Side-chain changes in a nanobody against a GNAT acetyltransferase

Our target is a GNAT family acetyltransferase from Cystobacterineae, or possibly one domain of it: MPSLRPVHPTDDAFLFKLYASTRQDLAHLGLAEPQKELLLRMQWKAQWQSYSSRYPGSAPQLVLVNGQPVGRLWVARVPGELRVMDISLLPEHRGAGLGTGLLRALQQEATAAGTPVRLSVAHDNPARRLYERLGFTRREGGTALAEPFLLLEWTPPAAPTAASSPAPRPPSE

We start from this 115-residue nanobody: QLQLVESGGGLVQAGGSMRLSCAASRNIDELEVGWHRQAPGKQRELVAKILLDVTKYADSVKGRFTISRDNTKNTVYLQMNSLKVEDTAVYYCAAWDFASKEFYWGQGTQVTVSS

The site includes a helical region of the target, running from L26, L29 and L39 through M42, Q43, A46 and Q47 to Y51 and R54. It also takes in strand residues M85, S120 and F149, and a loop carrying A146, E147 and P148. The binder's CDR1 lies against M42 and Q43, CDR2 meets the leucines, and CDR3 reaches both the Q47 region and F149. Numbering runs sequentially along each chain and follows no antibody scheme.

Nothing here is measured: the complexes are predicted, and each effect on binding is judged by scoring the modelled interface. Every variant is built on the current lead and compared with it, beginning with the starting design.

Consider F103W, in CDR3, where the binder's phenylalanine rests on target P148. The change is computed to be unfavorable. The variant cannot be placed reliably on the target, so we can only suppose that the larger indole fits poorly against this loop.

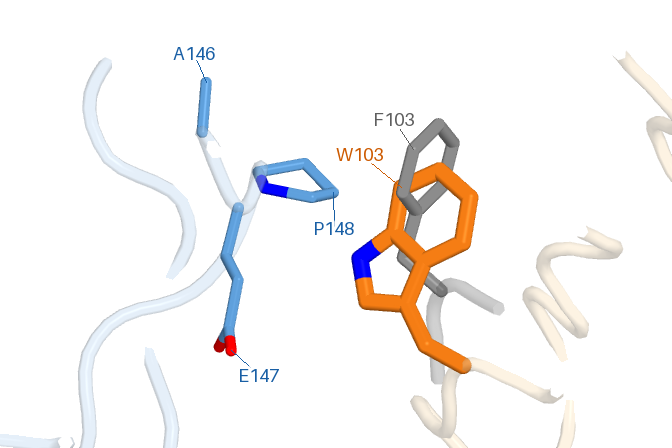
F103W beside target A146, E147 and P148, with the old side chain in gray, the new one in orange and target residues in blue. Here and below, any dashes link polar atoms that lie close in one sampled model; a bond that most other predictions lack is treated as absent in the text.

K101M replaces a CDR3 lysine that lies against target F149. The result is a large predicted loss, with no dependable model of the complex. Methionine keeps a long, flexible chain but lacks the charged amino group, which suggests that the lysine's tip matters.

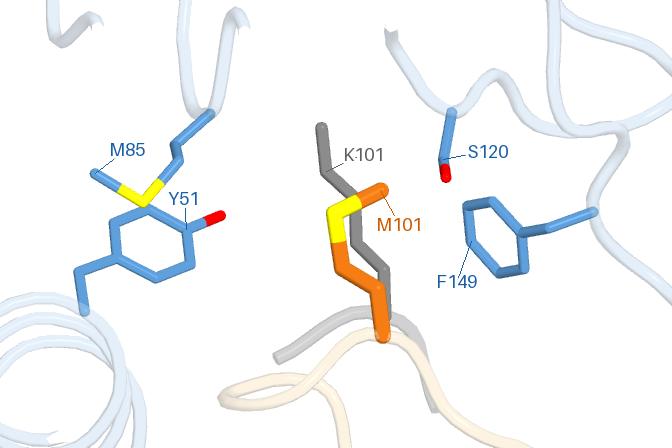
K101M with target Y51, M85, S120 and F149.

In CDR2, V54A trims a valine that touches target L29 and L31. This variant is superior by the score and becomes the current lead. The alanine still meets L29, and binder K101 gains a contact with target S120. The smaller residue may let this design settle a little differently, though the local contacts do not explain the gain.

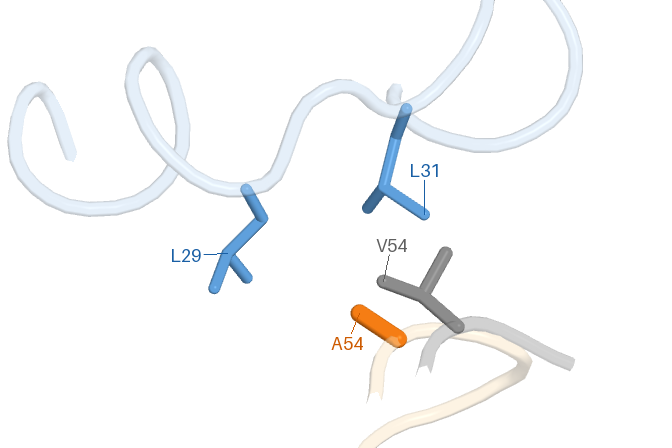
V54A next to target L29 and L31.

Nearby, L51M changes a binder leucine that now sits against target L29 and L39. It is computed to be strongly unfavorable, and the binding arrangement becomes uncertain. Both side chains are hydrophobic, so leucine's branched shape may be what suits this patch.

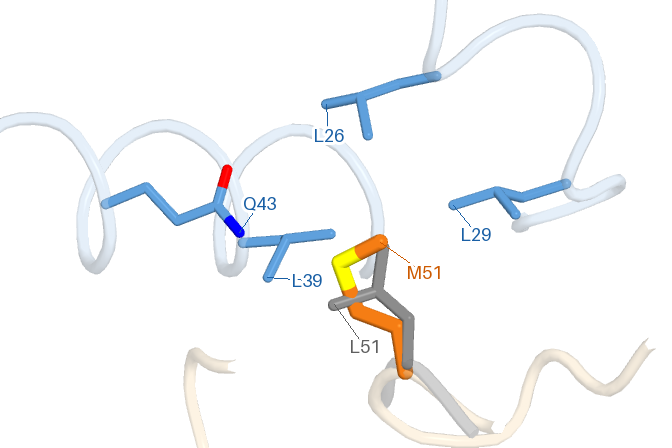
L51M among target L26, L29, L39 and Q43.

A99D puts an acid in CDR3, where the alanine touches target Q47 and its backbone hydrogen-bonds to target Y51. The variant is far inferior by the score. Its contacts cannot be trusted, but a carboxylate pressed against the helix would plausibly lose water without finding a compensating partner.

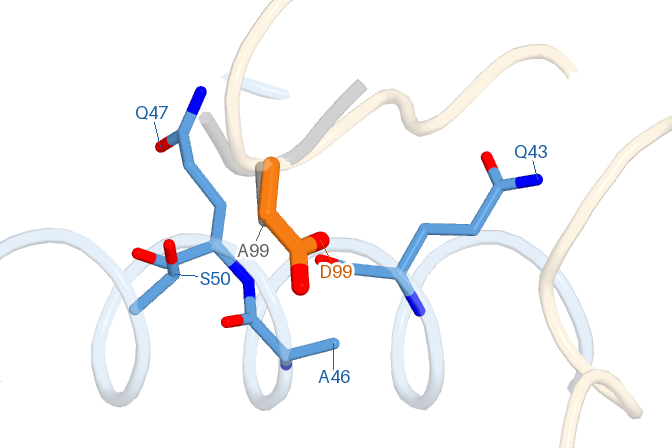
A99D alongside target Q43, A46, Q47 and S50.

Back in CDR2, L51W sets a broad aromatic ring in place of the leucine that contacts target L29 and L39. The predicted loss is large, and no convincing complex emerges. Taken with methionine, this suggests that the position needs a particular fit, which hydrophobicity alone does not supply.

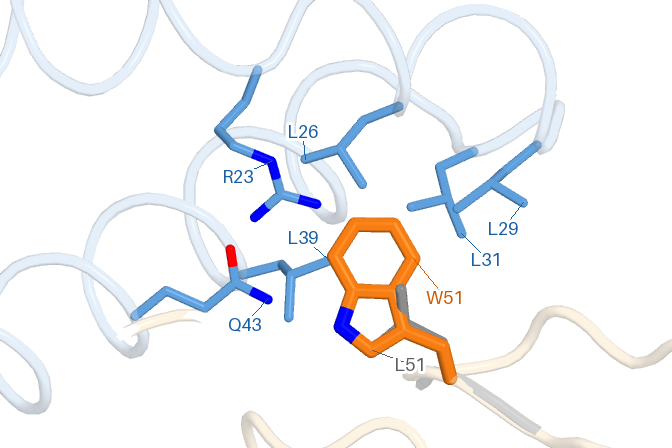
L51W laid onto the earlier design's pose, with target R23, L26, L29, L31, L39 and Q43.

A99I enlarges the binder alanine next to target Q47 and Y51, this time without adding charge. It is computed to be highly unfavorable and leaves the binder's placement unresolved. Since both an acid and a hydrocarbon fare badly here, limited room is the simplest shared explanation.

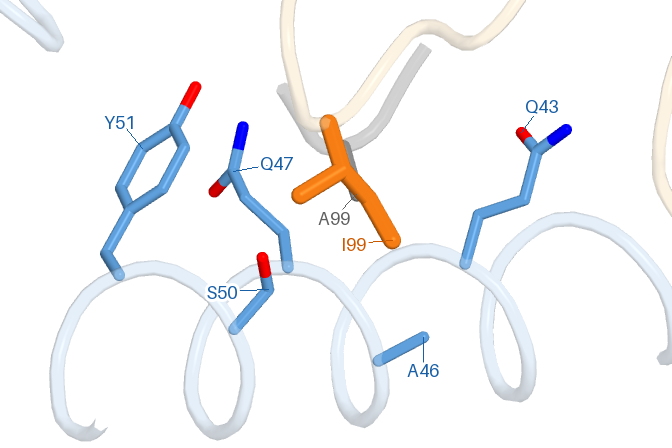
A99I with target Q43, A46, Q47, S50 and Y51.

Now take K101I and F103M together. In the current lead, K101 hydrogen-bonds to the backbone of target M85 and lies along S120 and F149, while F103 rests on target P148. The pair brings a large predicted loss, without a reliable structure. Isoleucine's side chain cannot donate a hydrogen bond and methionine has no ring to lay on proline, but we cannot divide the blame.

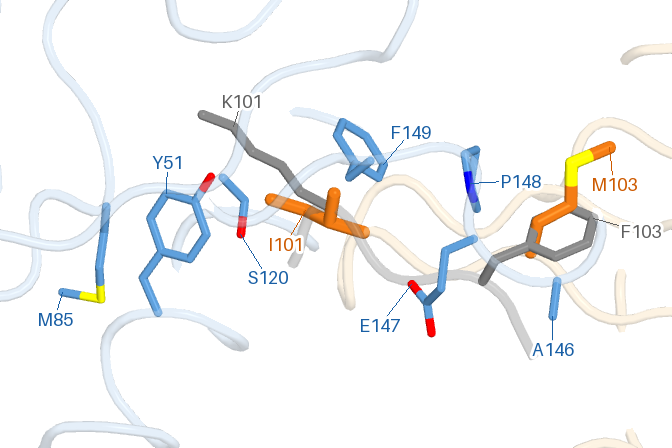
K101I and F103M with target Y51, M85, S120, P148 and F149.

D53T changes a CDR2 aspartate that hydrogen-bonds to target Q35. Here we get a predicted gain, and T53 joins A54 in the current lead. The threonine also bonds to Q35, so the contacts offer no clear reason. Perhaps a neutral residue is easier to accommodate beside the target's leucines.

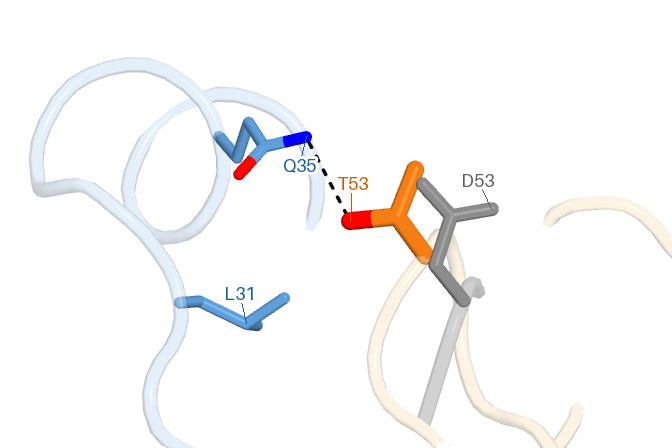
D53T near target L31 and Q35.

The next variant combines E30K with K101N. Binder E30, in CDR1, lies across target M42, Q43 and A46, with a backbone hydrogen bond to Q43. Binder K101 now bonds to the backbone of target M85 and S120 and still touches F149. By the score, the combination is far inferior, and its position on the target is unclear. Asparagine may be too short to reach those backbone groups, although the charge reversal at position 30 could also contribute.

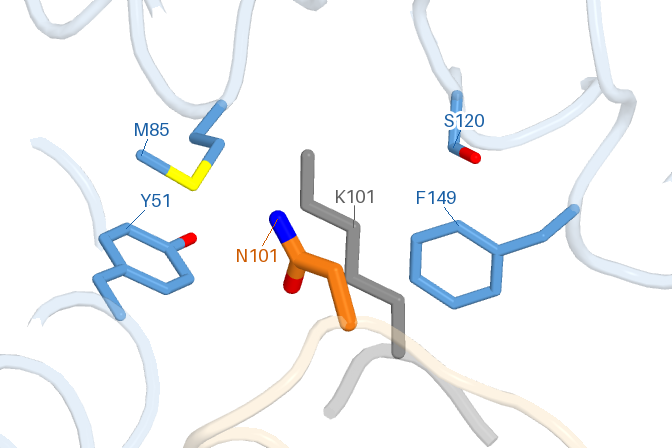
K101N with target Y51, M85, S120 and F149.

L52G removes a CDR2 side chain that leans on target Q35 in the current lead. This is computed to be unfavorable. The glycine makes no consistent contact with the target, so lost packing, and perhaps a looser loop, may account for the result.

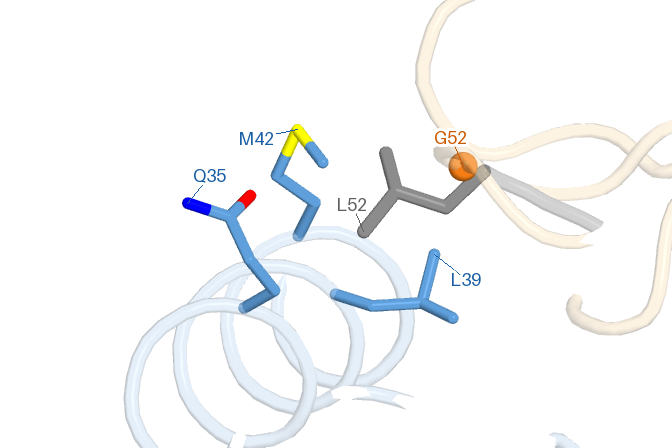
L52G beside target Q35, L39 and M42.

K101D reverses the charge of the binder lysine that engages target M85, S120 and F149. A large predicted loss follows, with no trustworthy placement. Backbone carbonyls can accept hydrogen bonds from lysine but would repel a carboxylate. Methionine, isoleucine, asparagine and aspartate all lack a positive tip on a long chain, which is probably what this site rewards.

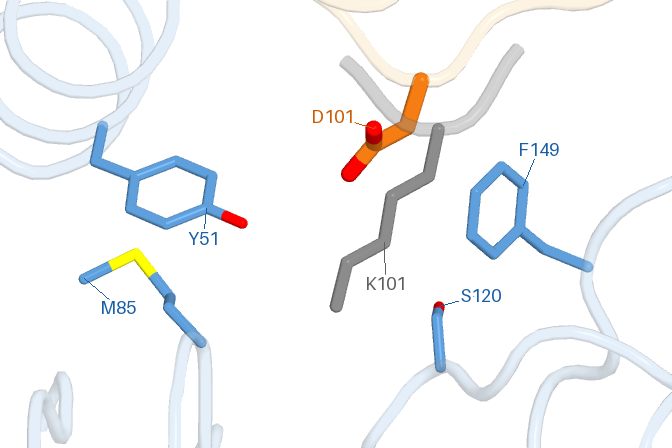
K101D with target Y51, M85, S120 and F149.

W96A cuts back a tryptophan at the base of CDR3 that contacts target P148 and F149. The variant is far superior by the score and becomes the current lead. The alanine only grazes those residues, but binder framework residue W105 gains a hydrogen bond to target E147. The indole may have been holding the target loop away from the framework, so a residue that makes contacts can still be in the way.

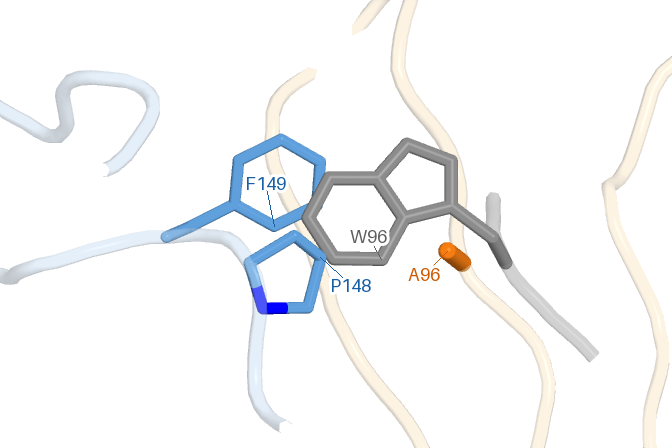
W96A next to target P148 and F149.

E30Y and S100I come as a pair. Binder E30 covers target M42, Q43 and A46, and binder S100, in CDR3, touches target Y51. Together they are computed to be favorable, and both enter the current lead. Y30 keeps the glutamate's partners, including the backbone bond to Q43. I100 reaches Q47 as well as Y51, while binder A99 loses its backbone bond to Y51. More nonpolar surface against the helix could explain the gain, but neither change can be credited alone.

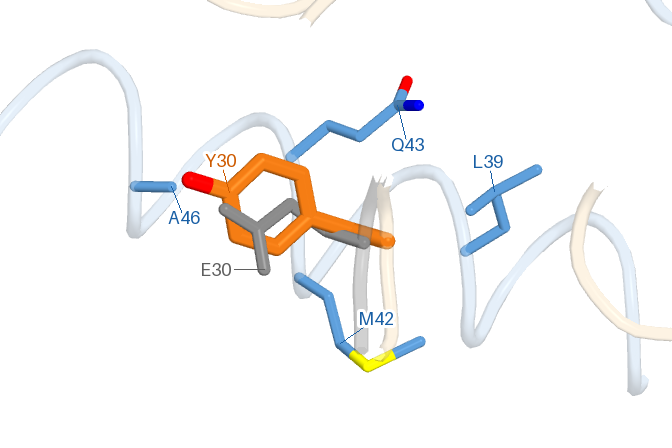
E30Y with target L39, M42, Q43 and A46.

In CDR1, D29L replaces an aspartate that only brushes target M42. The score is essentially unchanged, and the current lead keeps D29. The leucine does settle against M42, but an added contact, perhaps too near the rim, need not improve predicted binding.

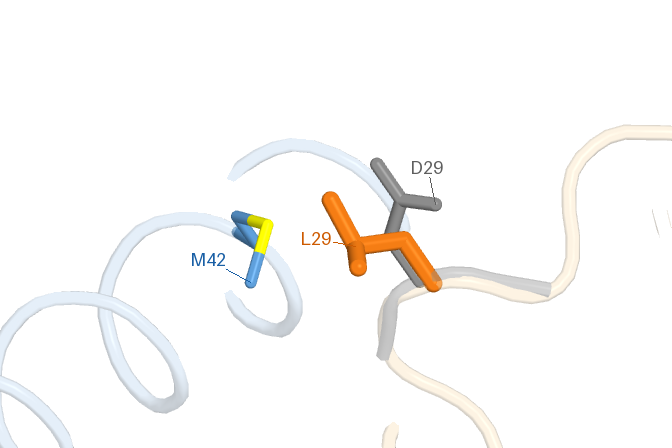
D29L beside target M42.

A54V with A99S alters two binder alanines. A54 now touches target L29 and L31, and A99 touches target Q43 and Q47, with a backbone bond to Q47. The pair is computed to be about neutral and is not kept. Both new residues retain those contacts, while binder L51 loses target L29 and binder T53 loses its bond to Q35. Serine may be small enough to fit where aspartate and isoleucine seem not to. Given the earlier advantage of A54, the changes could also be offsetting each other.

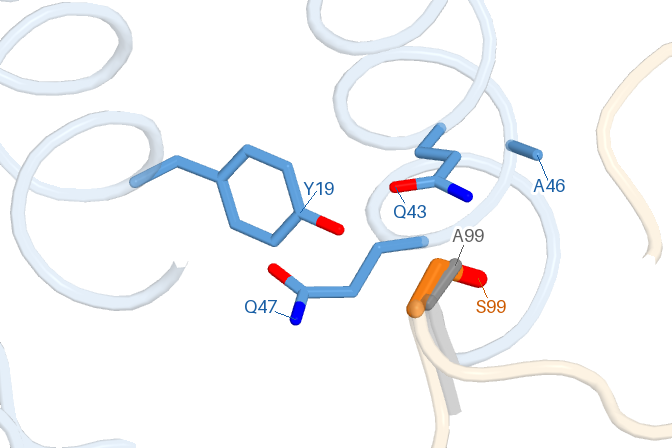
A99S with target Y19, Q43, A46 and Q47.

The best design overall carries E30Y, D53T, V54A, W96A and S100I. It is far superior to the start by the score, and its interface is predicted with confidence.

Here is its sequence: QLQLVESGGGLVQAGGSMRLSCAASRNIDYLEVGWHRQAPGKQRELVAKILLTATKYADSVKGRFTISRDNTKNTVYLQMNSLKVEDTAVYYCAAADFAIKEFYWGQGTQVTVSS

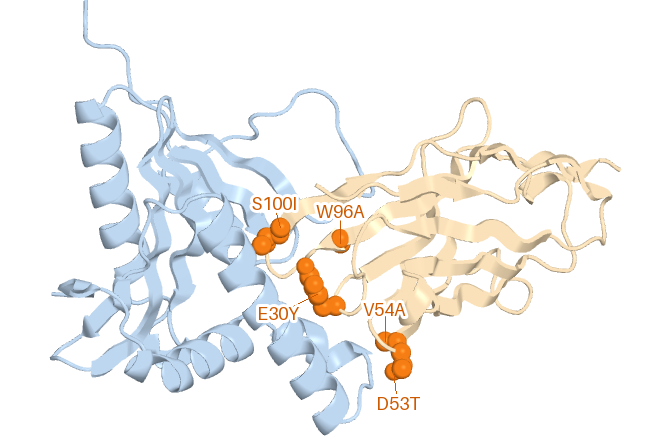
The whole final complex, with the target in pale blue, the binder in pale orange and the side chains that differ from the start as orange spheres.

So what does this target want from a binder? In CDR3, the predictions favor a lysine at 101, reaching the backbone of target M85 beside S120 and F149. They also favor a small residue at 99 against the helix, phenylalanine at 103 on target P148, and alanine at 96, which appears to let binder W105 meet target E147. Binder F98 rests on target R23, P148 and F149, and binder E102 forms a salt bridge with target R54, though neither position is varied here.

In CDR2, the predictions favor leucines at 51 and 52 against the target's leucine-rich patch, a neutral hydrogen-bonding residue at 53 for target Q35, and a small hydrophobic residue at 54. Along the helix, they favor binder Y30 and I100 taken together. They argue against replacing K101, reshaping L51 or stripping the side chain from 52, and against bulk or negative charge at 99 and tryptophan at 96 or 103.